# Side-chain requirements of a minibinder against NirD

The starting design was an 80-residue minibinder modelled against NirD, the small subunit of nitrite reductase from an unclassified Endozoicomonas. It lay along the target's strands and rested its helices against neighbouring loops. Nothing was measured in the laboratory: structures and outcomes alike were computed.

Target sequence, possibly a single domain: MKWNTVCSLHDILPGTGVCAQLKTAHVAIFRPEKNDQLFALSNIDPLSGSSVMSRGLIGDKNGEFYLASPLLKQRYLLASGQCLDNDDLKLTTFEVRVQGDKVQIKL

Starting binder: DVKIKKEFIEKNGFISFVREGKDIYAKSPLLGKPIKITEKESEKIFDKVVEKVYKKGFKSFEELFDSLIKELIKEVKKLQ

Computed backbone of the complex, before any changes:
């Protein structure tokens, strides 16, 4: 596994996410606030199989950021991928970091 | 080989619900200013909008995403 540069931090507006299409995965990267805190999760919606999660919405529940799926009413914690609405569902998460202004994913 | 897709950045805007202190705010370029919202209100608005957009139907994921944003903005504005 190694760090892959996928974009600049400035490519991700605060409050939004983008999809990084790597050879082995589609990775949604979310930037909830105007800082360097990022979260990386599978872009594949586990219920539909569609690569759409970067189009989902960021929300907050009990001080924890979540991702609301754009196709189905499921909410996934950004930090863990755990579904708030179904204990049996979980999104794969990826290690993500900012080095300089480069966003990197470990795969 | 890495490709970045910024689909909603290149489309008709976005909306997020983020905590600042003890309060949650709906934030979007389409709102002019952040609008204070409770967790319960955000959950009700999301459920209402999803139900409405799916009941109306859509011909593509892009139409669905655009409709969700437009309807969310409408509902959030009612909280003022």
């Amino acid at each position: 596994m190694k760090w892959n540069t996928v974009c600049s931090l400035h490519d991700i507006l605060p409050g939004t996410g983008v999809c990084a299409q790597l050879k082995t995965a589609h990775v949604a990267i979310f930037r909830p606030e105007k800082n360097d805190q990022l979260f990386a999760l599978s872009n594949i919606d586990p219920l539909s199989g569609s690569s759409v999660m970067s189009r989902g919405l960021i929300g907050d529940k009990n001080g924890e950021f979540y991702l609301a799926s754009p196709l189905l009413k499921q909410r996934y914690l950004l930090a863990s991928g755990q579904c708030l609405d179904n204990d049996d569902l979980k999104l794969t998460t990826f290690e993500v970091r900012v080095q300089g202004d480069k966003v990197q994913i470990k795969l | 080989d890495v490709k970045i897709k910024k689909e909603f950045i290149e489309k008709n805007g976005f909306i997020s619900f983020v905590r600042e202190g003890k309060d949650i705010y709906a934030k979007s370029p389409l709102l002019g200013k952040p609008i204070k919202i409770t967790e319960k209100e955000s959950e009700k608005i999301f459920d209402k909008v999803v139900e409405k957009v799916y009941k109306k139907g859509f011909k593509s994921f892009e139409e669905l995403f655009d409709s969700l944003i437009k309807e969310l903005i409408k509902e959030v504005k009612k909280l003022q």

The binder's first strand paired with target C19 and Q21, and its second with target I58 and D60. Its second helix presented E39 and E43 to target K61, while its third laid F61 and F65 against a patch including target V52, P70 and L71. Each variant was built on, and compared with, the best design so far, termed the incumbent. All edits refer to binder residues.

## 1. E39D/Y54L

Against the incumbent, E39D/Y54L was predicted to be far weaker. Binder E39 had lain against target K61 and hydrogen-bonded to the N62 backbone, despite the nearby negative charge of D60. Binder Y54 had hydrogen-bonded to the backbone of target L71. Aspartate has less reach and leucine lacks a hydroxyl, so either bond may have suffered, but the variant could not be placed reliably.

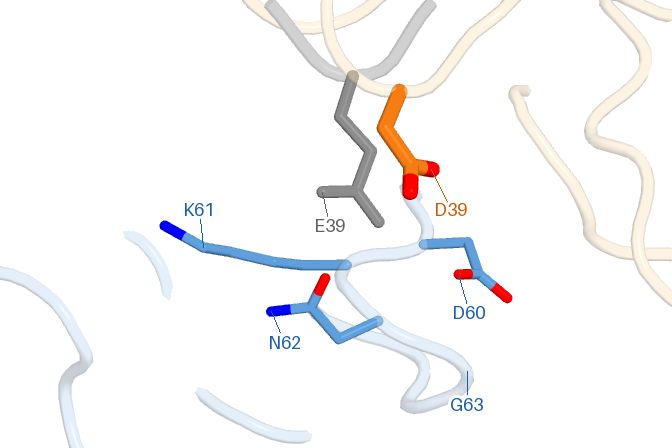
E39D beside target D60, K61 and N62, with the old side chain gray, the new one orange and target residues blue. Dashes in these pictures mark polar contacts in a single prediction; a bond that most other predictions lack is treated as absent in the text.

## 2. E39H/E43D

Predicted binding worsened sharply with E39H/E43D, and no dependable arrangement emerged. Binder E43, in the second helix, had formed salt bridges with target K61 and R75. Shortening it while removing the charge at position 39 plausibly left these basic residues poorly matched.

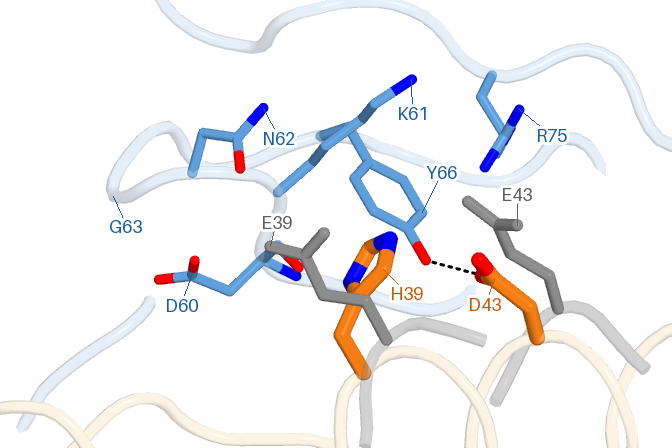
E39H/E43D with target D60, K61, N62 and R75.

## 3. F8L/E39I

The F8L/E39I variant was expected to bind far worse than the incumbent. Binder F8, in the first helix, had rested on target R55. Leucine offers arginine no aromatic face, and an isoleucine side chain cannot hydrogen-bond to target N62. The pose was too uncertain to show which mattered.

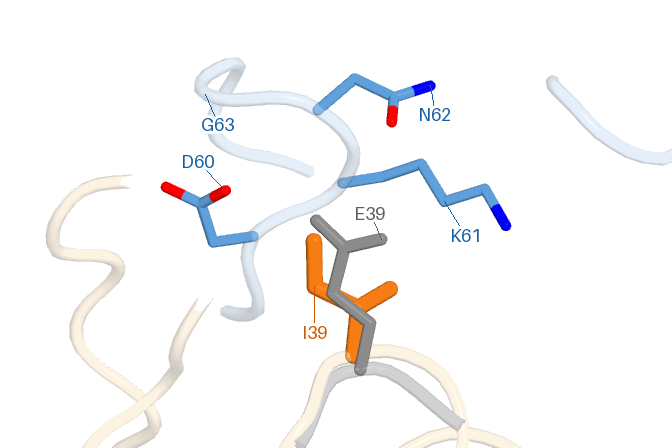
E39I near target K61 and N62, with the variant laid onto the earlier design's pose.

## 4. K6L/E39S

K6L/E39S came out far weaker in the prediction, again without a trustworthy pose. Leucine could not sustain the salt bridge from binder loop residue K6 to target D11, and serine was shorter than the glutamate it replaced. Every replacement of E39 had fared badly, suggesting that both length and charge mattered, although none was tested alone.

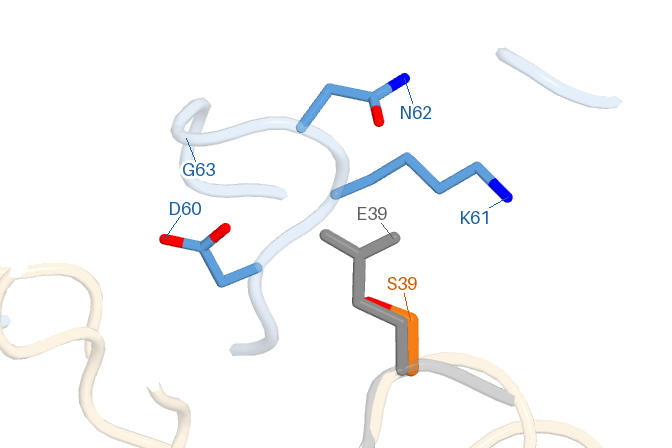
E39S near target K61 and N62, with the variant superimposed on the earlier design's pose.

## 5. I24N/L68F

Modelled binding declined with I24N/L68F. Position 24, in the third strand, only grazed target D60 before and after. In the third helix, binder L68 had scarcely reached target P70, whereas phenylalanine packed against target L57 and L72. Binder F46 meanwhile lost its contact with target L57, so the new ring may have competed with an existing one.

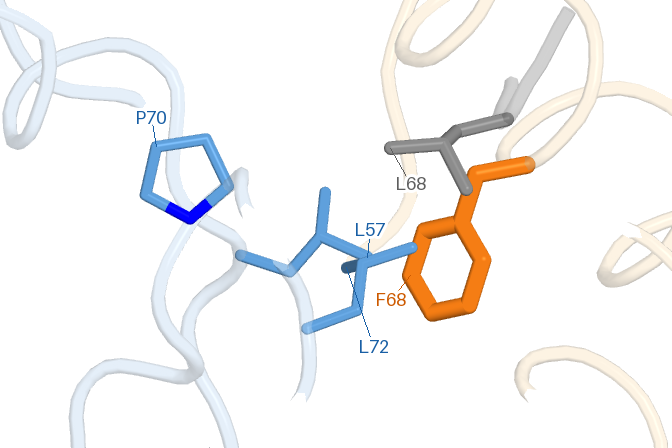
L68F among target L57, P70 and L72.

## 6. F46L/E62D

Next to the incumbent, the F46L/E62D variant was predicted to bind better, and both edits were carried forward. In the second helix, binder F46 had contacted target L57 and A68; leucine settled against target L72 instead. In the third helix, binder D62 kept the salt bridge that E62 had made with target R55. A smaller hydrophobe may have seated the helix more comfortably, though the shorter acid could also have contributed.

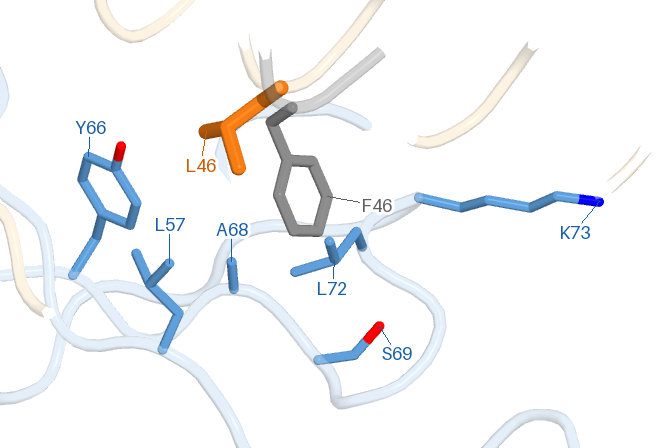
F46L with target L57, A68 and L72.

## 7. S16V/S42H

S16V/S42H was computed to be far weaker than the incumbent. Binder S16, in the second strand, had fitted against target G15 and I58, while binder S42, in the second helix, had lightly touched target Y66. Both replacements added bulk and may have crowded the interface, but no reliable pose was available to confirm this.

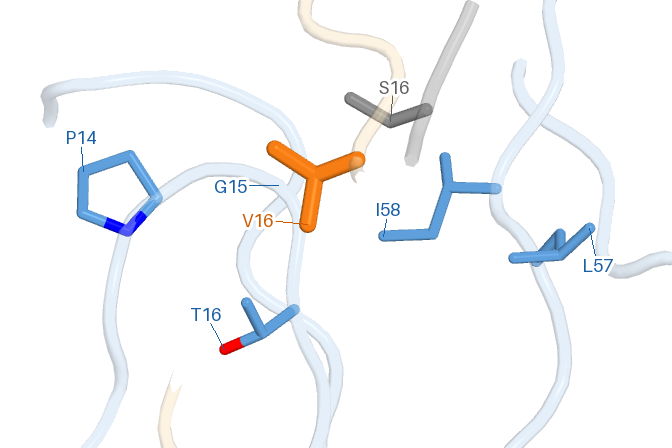
S16V beside target G15 and I58.

## 8. I4V/F14M

Predicted binding fell steeply with I4V/F14M. In the first strand, valine retained the contacts of binder I4 with target V6, V18 and A20 but no longer reached C7. Binder loop residue F14 had covered target G15 and T16; methionine left them and only skimmed target S54, R55 and G56. Either loss of packing could have been responsible.

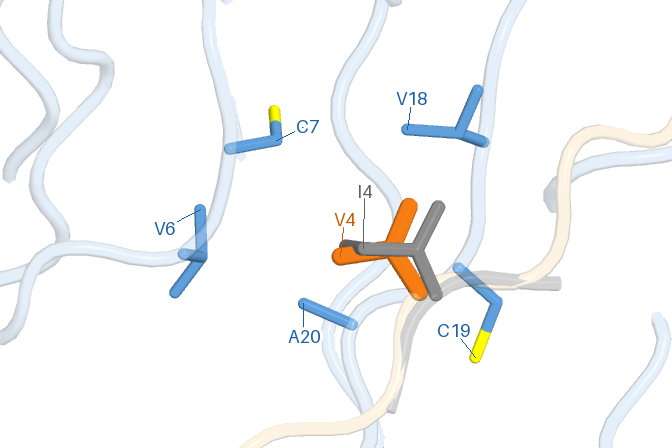
I4V against target V6, C7, V18 and A20.

## 9. K5I/V18L

The K5I/V18L variant was modelled as a better binder and became the incumbent. Binder I5 preserved the backbone bond to target C19 and the packing against Q21, and its β-branched side chain suits a strand. In the second strand, binder V18 had hardly reached target I58 and F65, whereas the longer leucine packed against both. Binder L68 and L72 also gained contacts with target L71 and L72, respectively. Fuller hydrophobic packing was a plausible cause, though neither edit was isolated.

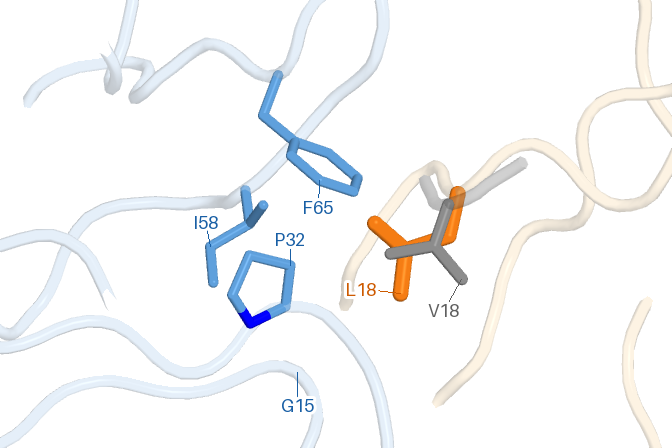
V18L with target P32, I58 and F65.

## 10. F8Y/I24T

Relative to the incumbent, F8Y/I24T was weaker in the prediction. Binder Y8 stayed on target R55 and added hydrogen bonds to the backbone of G17 and S54, while binder T24 had no persistent target contact. Elsewhere, binder K6 lost its hydrogen bond to the target D11 backbone, F14 left target G15, and E39 lost a salt bridge that the incumbent made with target K61. These losses may have outweighed the new bonds.

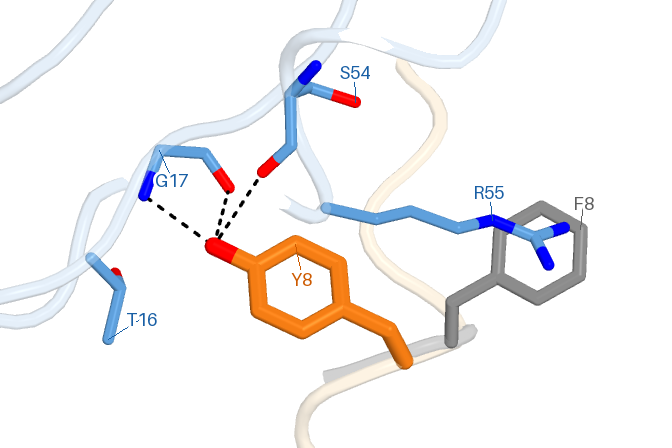
F8Y among target G17, S54 and R55.

## 11. I5V/I15D

Expected binding deteriorated greatly with I5V/I15D, leaving the pose unresolved. Valine trimmed the binder residue paired with target C19, while aspartate replaced a loop isoleucine lying loosely by target L57 and I58. A charge beside those hydrophobes could have been costly, but an effect of the valine could not be excluded.

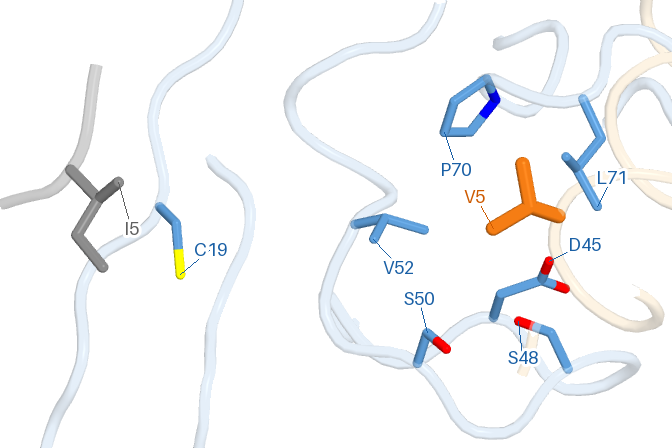
I5V near target C19, V52 and P70, with the variant laid onto the earlier design's pose.

## 12. K6W/I15Y

Next to the incumbent, the K6W/I15Y variant was predicted to bind far worse. Binder K6 had made a salt bridge and a hydrogen bond with target D11 and touched target V18; tryptophan found no lasting partner. Binder Y15 gained packing against target L57, but binder I4 lost target V18. Together with K6L, this suggested that the acidic D11 favored a positive neighbour over a hydrophobic one.

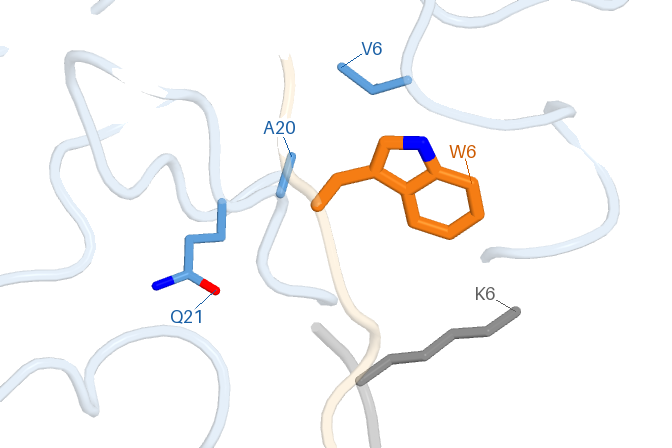
K6W near target V6, A20 and Q21, with the old binder laid onto the new pose.

## 13. F14L/F65M

F14L/F65M was computed to be weaker than the incumbent. Binder L14 kept target T16 but lost G15, while binder M65, in the third helix, retained the contacts with target R55 and P70. Binder F8 also came away from target R55. Neither leucine nor methionine at position 14 had covered target G15, which hinted that a flat ring suited the exposed glycine backbone.

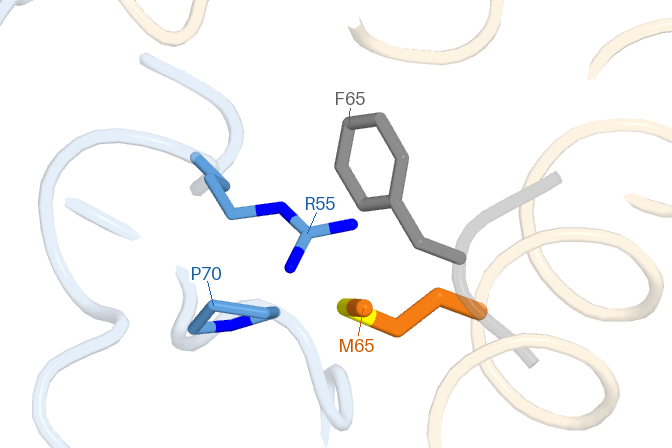
F65M with target R55 and P70.

## 14. D1E/I24L

Predicted binding held roughly steady with D1E/I24L, and the incumbent was retained. Binder position 1 still only brushed target Q21, L22 and K23, and position 24 remained marginal to target D60. The salt bridge from binder E39 to target K61 disappeared without evident penalty, so that bridge alone was unlikely to explain the other declines.

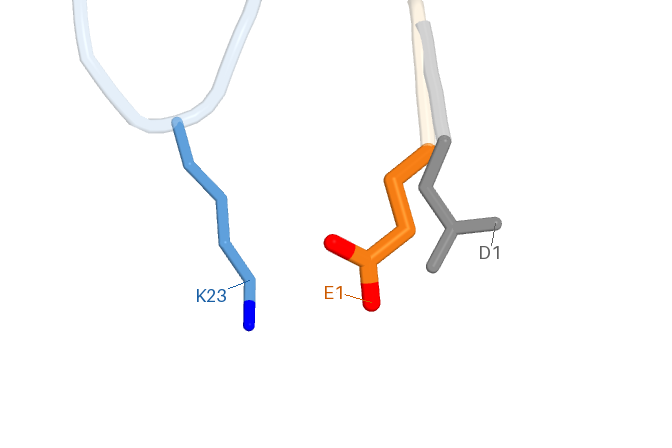
D1E beside target K23.

## 15. F8Y/F17I

The F8Y/F17I variant was expected to bind far worse than the incumbent. Binder Y8 rested on target R55, this time without the added hydrogen bonds. In the second strand, binder I17 kept both the packing against target L57 and the backbone pairing with I58 and D60. Binder F14 again lost target G15, but the contacts did not explain so large a drop.

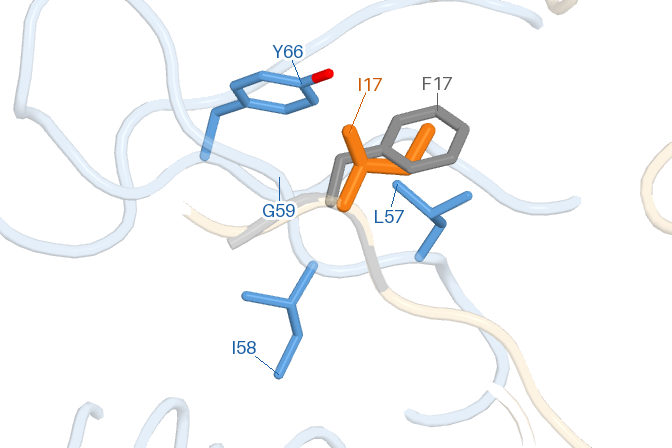
F17I with target L57, I58 and G59.

## 16. I9S/L72F

I9S/L72F was about equivalent to the incumbent in the prediction and was not kept. In the first helix, serine gave up the packing of binder I9 on target T16 and only grazed L13. In the third, binder F72 contacted target L57, whereas leucine had met target L72. Binder E7 gained a salt bridge to target R55, and gains and losses may have cancelled.

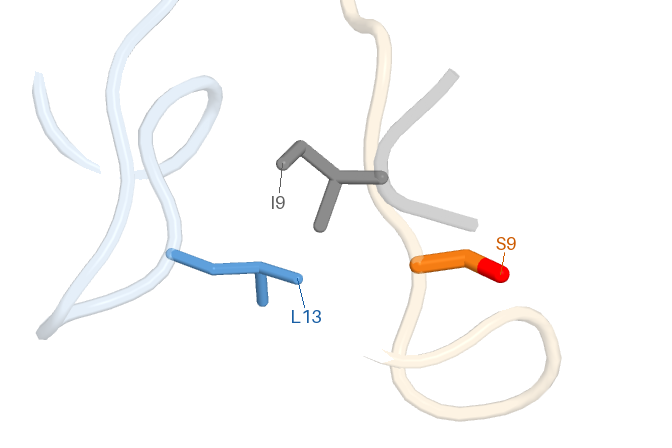
I9S near target L13, with the old binder laid onto the new pose.

## What the predictions favored

The best design was variant 9, carrying K5I/V18L/F46L/E62D. It was predicted to bind far better than the starting design, with a confidently modelled interface.

Final binder: DVKIIKEFIEKNGFISFLREGKDIYAKSPLLGKPIKITEKESEKILDKVVEKVYKKGFKSFDELFDSLIKELIKEVKKLQ

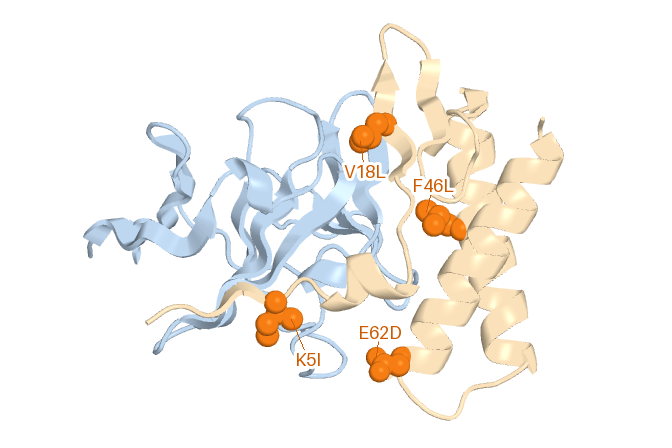
The final complex, with the target pale blue, the binder pale orange and side chains that differ from the start as orange spheres.

Because edits came in pairs, the preferences at individual positions remained inferences. The predictions favored backbone pairing through binder positions 3, 5 and 17, supported by isoleucines at 4 and 5. They also favored leucine at binder 18 against target I58 and F65, and at binder 46 against target L72. Phenylalanine appeared preferable at binder 8, 14, 17 and 65, facing target R55, G15, L57 and P70, respectively.

Complementary charges surrounded this packing: binder K6 and R19 met target D11 and D60, binder E39 and E43 met target K61, and binder D62 met target R55. Conservative changes at the peripheral binder positions 1 and 24 were tolerated. The predictions argued against variants that replaced binder K6 or E39, shortened E43, enlarged S16 and S42 together, put an acid at position 15, or exchanged the interface phenylalanines of the final design for other side chains.